Engineer: What surface does the binder cover? The target is the UPF0250 protein PP_4802, or possibly one domain of it: MSEPDVKSHKIEFPCDDYPIKVIGDTVVGFKDMVIEVLSKHAKVDLSTLAERQSKEGKYTTVQLHIVAESENQLHDINSALRATGIVKMVL

The starting binder is a nanobody: EVQLVESGGGLVQAGESLRLSCAASGSISSFLYMGWYRQPPGKQREGVAAIGSSGLIGYAESVKGRFAISKANAKNTVYLQMNSLRPEDTAVYYCKVILGSTEYWGQGTQVTVSS

This is the structural model for those sequences.
Amino acid sequence: MSEPDVKSHKIEFPCDDYPIKVIGDTVVGFKDMVIEVLSKHAKVDLSTLAERQSKEGKYTTVQLHIVAESENQLHDINSALRATGIVKMVL
Amino acid sequence: EVQLVESGGGLVQAGESLRLSCAASGSISSFLYMGWYRQPPGKQREGVAAIGSSGLIGYAESVKGRFAISKANAKNTVYLQMNSLRPEDTAVYYCKVILGSTEYWGQGTQVTVSS
């Protein structure tokens, strides 16, 4: 059985205000690529968008909230973000 | 080892267009990130546009709506279409790719936009 990924706590769906944090290499287009992936899979709340870089500028973090409809959707989002090649971690 | 060769630069008038090419020595479908950067005279290199392996695209704000990045996997080439060029777009343009954890850079091609 594959590792269930999981948040160790049960999430009730739909979750209208699911926080997602995406960390990756500081490259042109990082924020735009993250937002595009999220928007293809979920309704995003752009008013919650925050972006910051690490102290040395090597990594960028994008945070925003989405409407999460199911655990499969969150799994698909994680897979799509990692497939960009510039995402290191999804929280 | 990856080698990248940019071409298509030159001297043009403001308002005109150019298309830059970045030819790669390996299959570009293997690259996780392909991007264009530029270094204006006397300034630091800055990001222009990028395309990911899945085809997702991002742009610097200063070029949105004027520049378009694309790729042709069969030709192992990444393109930058630059429309409505302005003197401020004058720079050496560099191609960058990421394969695994390694960055590779091209030699650069000069773009000069006269008013």

Analyst: The modelled site spans a valine-rich loop, the helix that follows it, and the end of a second helix. Every structure and binding effect here is a prediction, and none is measured. Numbering runs sequentially along each chain, without an antibody scheme. The starting nanobody has no reliable placement on the target.

Engineer: Call the best design so far the parent. What does p.Leu32Lys + p.Gly58Leu do, in the binder's CDR1 and CDR2 loops?

Analyst: Neither original residue has contacts that can be trusted. The variant ranks worse and is dropped. Its placement is also uncertain, so contacts cannot explain the result.

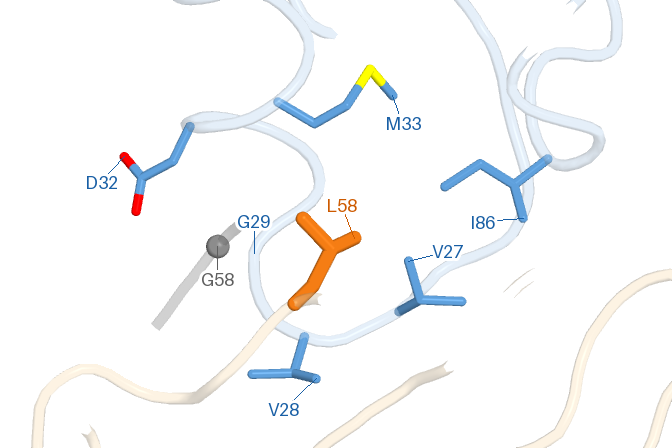
The p.Gly58Leu site, old side chain gray and new orange, with target Val27, Val28, Gly29, Asp32, Met33 and Ile86 in blue. Here and below, any dashes link polar atoms that lie close in one sampled model; the text follows the consensus of the predictions, so the two can differ.

Engineer: And p.Gly52Phe + p.Tyr59Arg, both in CDR2?

Analyst: Again there are no dependable starting contacts. Predicted affinity is higher, and this becomes the parent. Binder Phe52 lies against target Val27, Gly29, Met33 and Ile86, while binder Arg59 grazes target Val28. An aromatic ring on that hydrophobic patch is a plausible anchor, though this pair does not separate the two contributions.

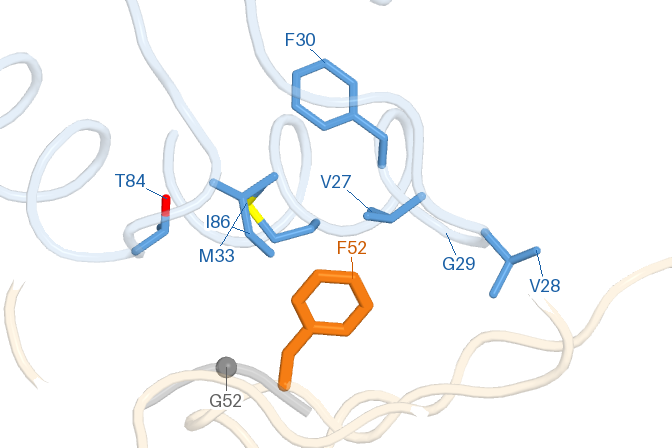
The p.Gly52Phe site with target Val27, Val28, Gly29, Phe30, Met33, Thr84 and Ile86.

Engineer: What about p.Tyr33Gly in CDR1?

Analyst: Binder Tyr33 rests on target Val27 and Ile86. Computed binding goes down sharply, and the nanobody loses its defined placement. Glycine has no side chain, so it probably leaves those hydrophobic residues uncovered and may loosen the loop.

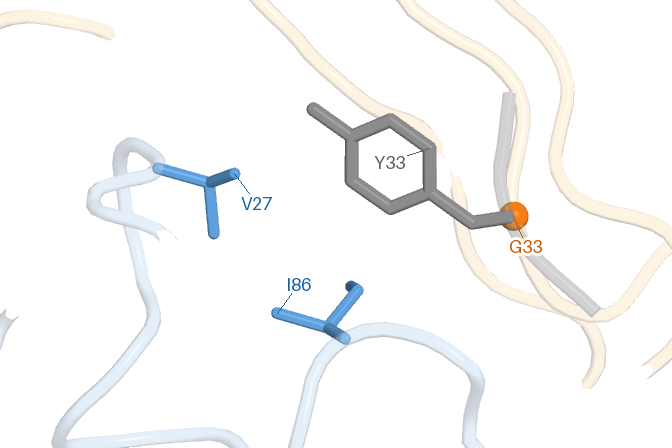
Variant p.Tyr33Gly laid onto the parent's pose, with target Val27 and Ile86.

Engineer: How does p.Gly58Leu fare by itself?

Analyst: Binder Gly58 just brushes target Val28 and Gly29. The variant comes out far behind in the prediction, with no trustworthy pose. Leucine's branched side chain may fit this spot poorly, but there are no contacts to confirm that.

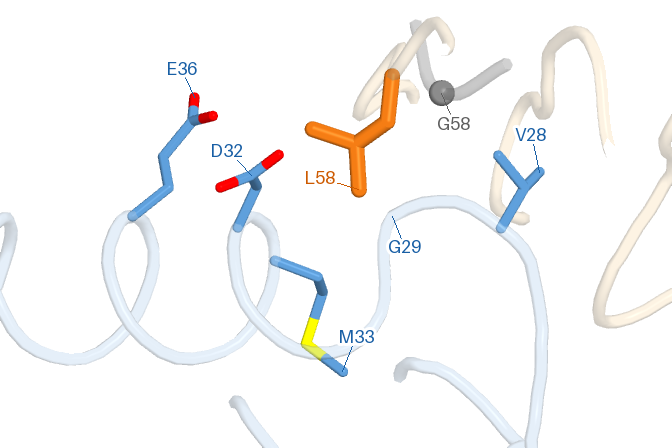
The p.Gly58Leu site with target Val28, Gly29, Asp32, Met33 and Glu36.

Engineer: What happens with p.Ser54Phe + p.Arg59Met in CDR2?

Analyst: Binder Ser54 has marginal contact with target Glu36, as binder Arg59 does with target Val28. Predicted affinity is essentially unchanged, so the parent stays. The new phenylalanine meets target Met33, Glu36 and Val37, and the methionine only skims Val28. Either the added packing is worth little or the two substitutions offset each other.

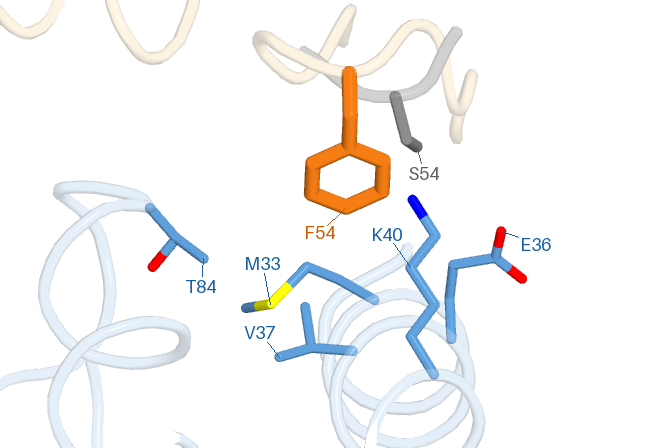
The p.Ser54Phe site with target Met33, Glu36, Val37, Lys40 and Thr84.

Engineer: And p.Tyr33Ile?

Analyst: The parent's tyrosine covers target Val27 and Ile86. This variant ranks far worse and cannot be placed reliably. Isoleucine is hydrophobic but shorter and branched near the backbone, which suggests that the position needs tyrosine's reach, flat ring or hydroxyl.

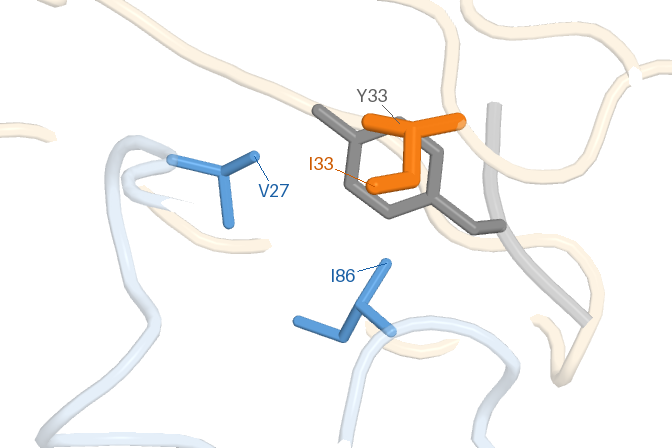
The p.Tyr33Ile site with target Val27 and Ile86.

Engineer: What does p.Phe52Lys do?

Analyst: Binder Phe52 sits among target Val27, Gly29, Met33 and Ile86. Predicted affinity is much lower, and no clear pose remains. Lysine likely pays twice, losing the ring's packing and bringing a charge to a nonpolar patch.

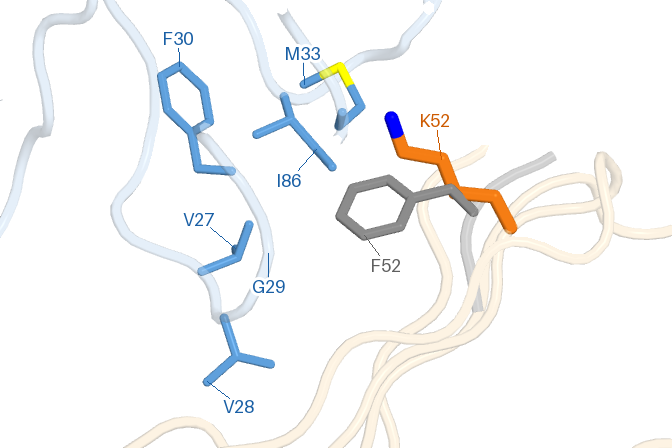
Variant p.Phe52Lys laid onto the parent's pose, with target Val27, Val28, Gly29, Phe30, Met33 and Ile86.

Engineer: And p.Phe52Asp + p.Ser54Tyr?

Analyst: Binder Phe52 occupies that same patch, while binder Ser54 grazes target Glu36. The predicted effect is strongly negative, leaving the placement uncertain. Burying aspartate's charge among hydrophobic residues should be costly, although the tyrosine could share the blame.

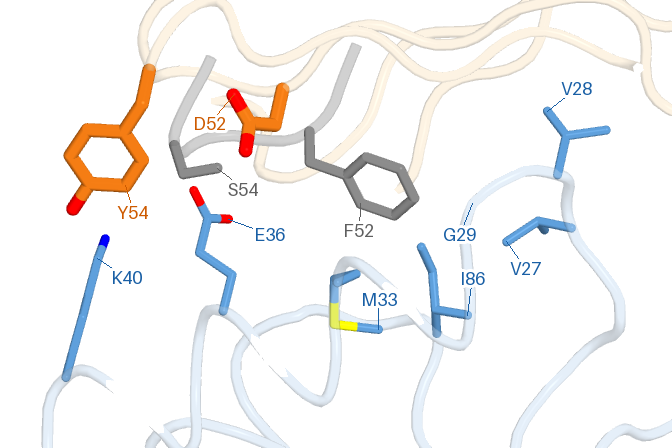
Variant p.Phe52Asp + p.Ser54Tyr laid onto the parent's pose, with target residues including Val27, Met33, Glu36 and Ile86.

Engineer: What about p.Leu56Phe in CDR2?

Analyst: Binder Leu56 leans on Asp32 and Met33 in the target's helix. Computed binding goes up, and the substitution is carried forward. Phenylalanine keeps both contacts and adds target Glu36, a turn further along. Its broader face probably covers more of the helix, including the carbon portions of the acidic side chains.

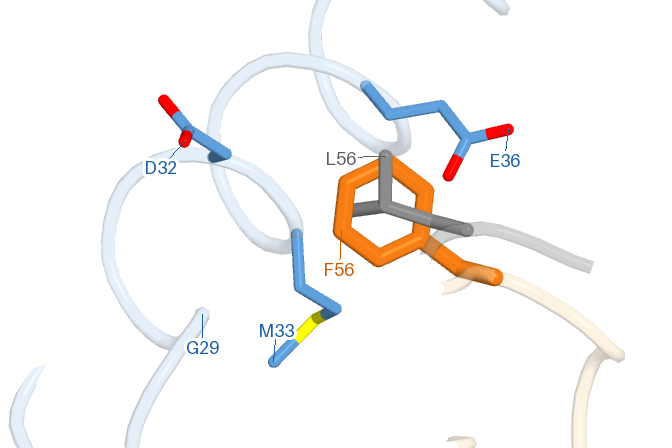
The p.Leu56Phe site with target Gly29, Asp32, Met33 and Glu36.

Engineer: How does p.Phe52Leu compare with that parent?

Analyst: The ring being replaced touches target Val27, Gly29, Met33 and Ile86. The variant ranks far worse and has no dependable pose. Since leucine is also nonpolar, the ring's size and shape appear to matter beyond hydrophobicity alone.

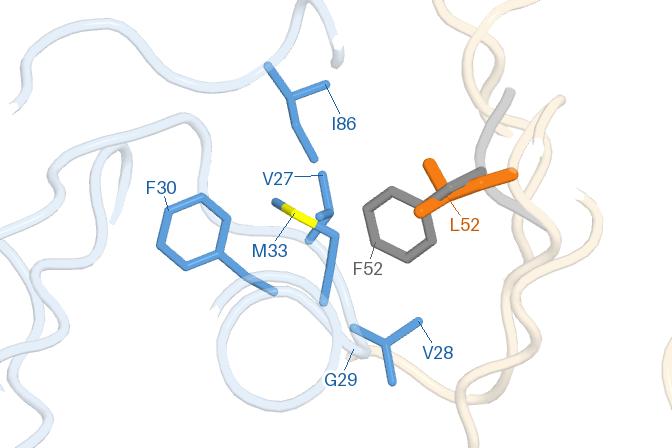
The p.Phe52Leu site with target Val27, Val28, Gly29, Phe30, Met33 and Ile86.

Engineer: And p.Leu32Met in CDR1?

Analyst: Binder Leu32 lies against target Gly85. Methionine comes out behind in the prediction, even though it touches both Thr84 and Gly85 of the target. The contacts do not explain the loss; one possibility is the cost of holding a more flexible side chain still.

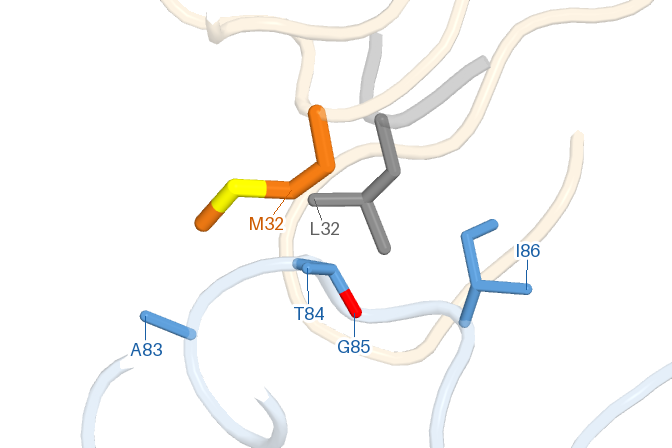
The p.Leu32Met site with target Ala83, Thr84, Gly85 and Ile86.

Engineer: What does p.Ile98Lys do in CDR3?

Analyst: Binder Ile98 contacts target Ile86. The prediction comes out about level, and isoleucine stays. Lysine forms a salt bridge with target Asp25 but also approaches the positive charge of target Lys88. Meanwhile, binder Tyr33 and framework Tyr37 lose their hydrogen bonds to the backbone of target Val28. The gain and the costs plausibly cancel.

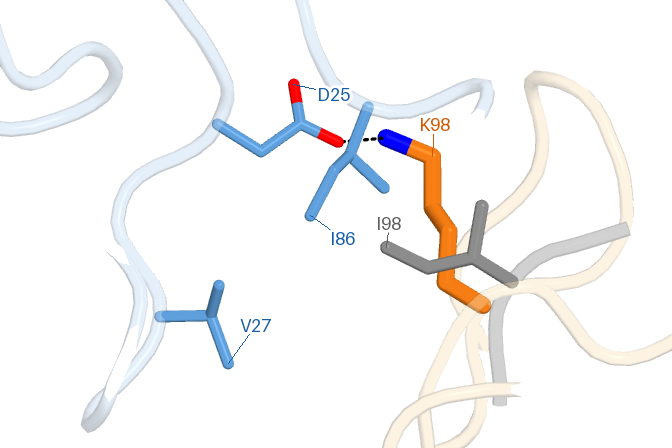
The p.Ile98Lys site with target Asp25, Val27 and Ile86.

Engineer: What about p.Gly58Tyr?

Analyst: In this parent, binder Gly58 only skims target Gly29. Predicted affinity is much higher, making this the new parent. Tyrosine lies across target Val28, Gly29 and Asp32. Elsewhere, binder Ser53 and Lys96 gain hydrogen bonds to the backbones of target Thr84 and Thr26, respectively, and target Ile86 gains contact with binder Leu32 while losing binder Phe52. A flat ring may fit over the target's glycine and settle the whole interface in a way that leucine, tried in earlier parents, does not.

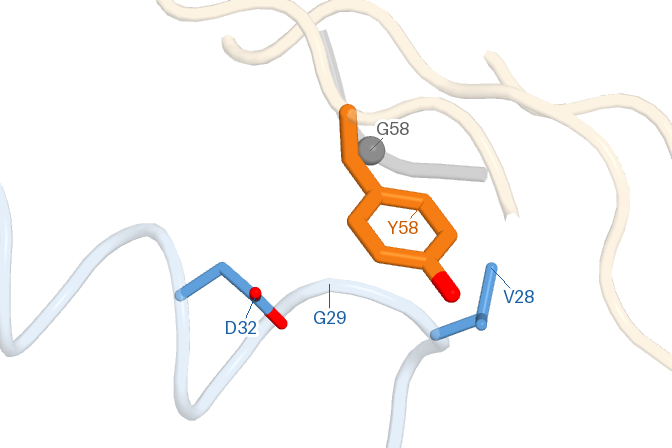
The p.Gly58Tyr site with target Val28, Gly29 and Asp32.

Engineer: And p.Ser54Asn?

Analyst: Binder Ser54 now has no consistent contact with the target. The predicted effect is positive, and asparagine is kept. It reaches target Thr84, while binder Phe52 picks up target Phe30. A somewhat longer polar side chain may fill a gap at the rim while remaining compatible with water.

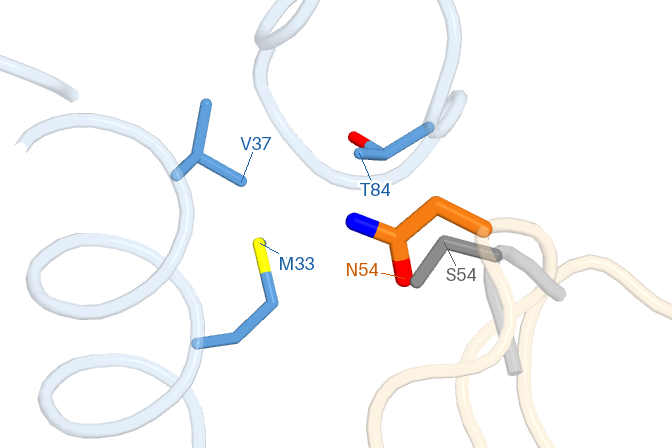
The p.Ser54Asn site with target Met33, Val37 and Thr84.

Engineer: What happens with p.Tyr33Arg?

Analyst: Binder Tyr33 covers target Val27 and Ile86 and hydrogen-bonds to the backbone of target Val28. Computed binding goes down steeply. The nanobody shifts, and arginine finds no steady partner. Binder Tyr37 and Lys96 lose their hydrogen bonds to the target backbone, and binder Phe52 leaves target Phe30. A flexible, charged side chain apparently cannot hold the arrangement that tyrosine supports.

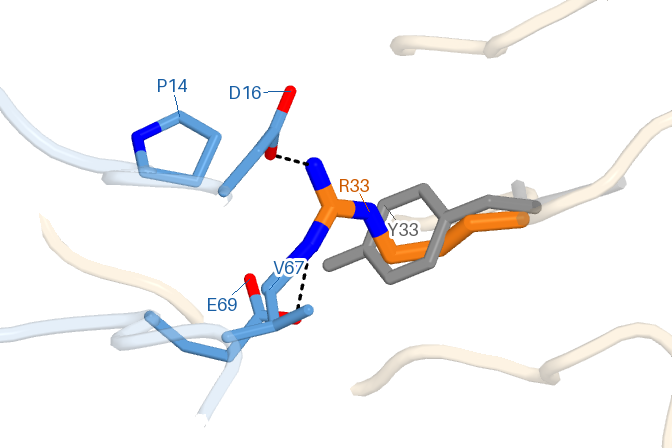
The p.Tyr33Arg site, with the parent laid onto the variant's pose, and target Pro14, Asp16, Val67 and Glu69.

Engineer: How does p.Phe56Leu fare?

Analyst: Binder Phe56 spans target Asp32, Met33 and Glu36. Going back to leucine ranks worse. It retains the last two contacts but misses target Asp32, and binder Asn54 loses target Thr84. In both comparisons, leucine touches fewer of these helix residues, supporting the idea that the ring's breadth is useful.

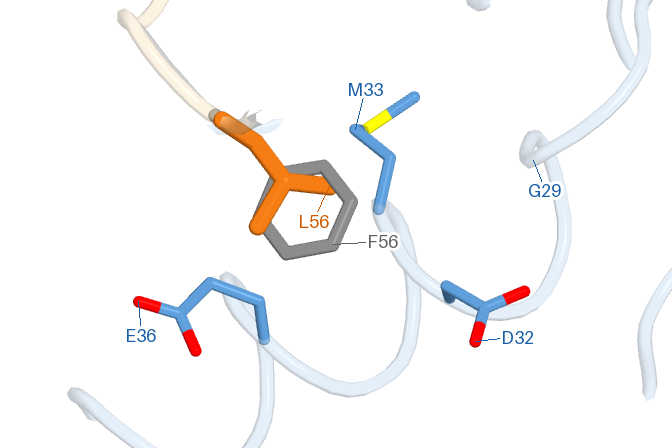
The p.Phe56Leu site with target Gly29, Asp32, Met33 and Glu36.

Engineer: And p.Phe52Leu in the current parent?

Analyst: Here binder Phe52 contacts target Val27, Gly29, Phe30 and Met33. Predicted affinity is again much lower. Leucine keeps only target Met33 and adds Ile86, which binder Tyr33 and Ile98 both stop touching. The smaller side chain seems unable to fill the space against the target's loop, disturbing its neighbours as well.

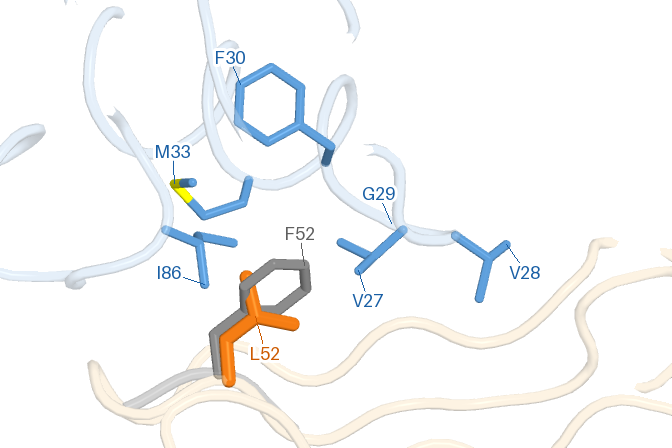
The p.Phe52Leu site with target Val27, Val28, Gly29, Phe30, Met33 and Ile86.

Engineer: What about p.Tyr33Leu + p.Tyr58Asp?

Analyst: Binder Tyr33 rests on target Val27 and Ile86 and bonds to the backbone of Val28, while binder Tyr58 covers target Val28, Gly29 and Asp32. The pair comes out far behind in the prediction, without a credible pose. Both rings are gone, and the new aspartate may repel target Asp32, but the two effects cannot be separated.

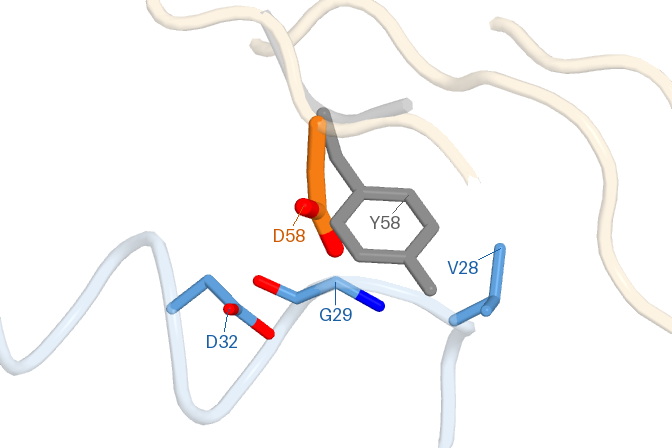
The p.Tyr58Asp site, with the variant laid onto the parent's pose, and target Val28, Gly29 and Asp32.

Engineer: Which design is best overall?

Analyst: The one carrying p.Gly52Phe + p.Ser54Asn + p.Leu56Phe + p.Gly58Tyr + p.Tyr59Arg, all in CDR2. It ranks far better than the start and has a confidently predicted interface. Its sequence is: EVQLVESGGGLVQAGESLRLSCAASGSISSFLYMGWYRQPPGKQREGVAAIFSNGFIYRAESVKGRFAISKANAKNTVYLQMNSLRPEDTAVYYCKVILGSTEYWGQGTQVTVSS

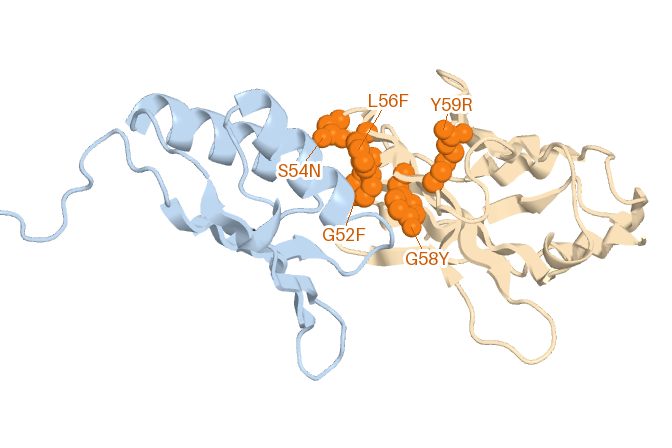
The whole final complex, target pale blue and binder pale orange, with side chains that differ from the start as orange spheres.

Engineer: So what does this target want from a binder?

Analyst: The predictions favor aromatic side chains around the target's Val27 to Gly29 loop and the adjoining helix. Binder Phe52 covers target Val27, Gly29, Phe30 and Met33, and binder Tyr33 bridges target Val27 and Ile86. Binder Tyr58 lies over the loop, and binder Phe56 extends along the helix to target Glu36.

Around those rings, the favored design makes hydrogen bonds to the target's backbone: binder Tyr33 and Tyr37 to Val28, binder Ser53 to Thr84, and binder Lys96 to Thr26. At binder position 54 the predictions prefer asparagine to serine, and at 32 leucine to methionine. Binder position 98 accepts isoleucine or lysine, and binder Arg59 has no demonstrated benefit of its own.

The predictions argue against charged or smaller aliphatic side chains at binder positions 33 and 52, glycine at 33, and leucine at 56 or 58. They also suggest judging any new contact by its effect on the rest of the interface, since extra packing or a salt bridge does not always raise predicted affinity.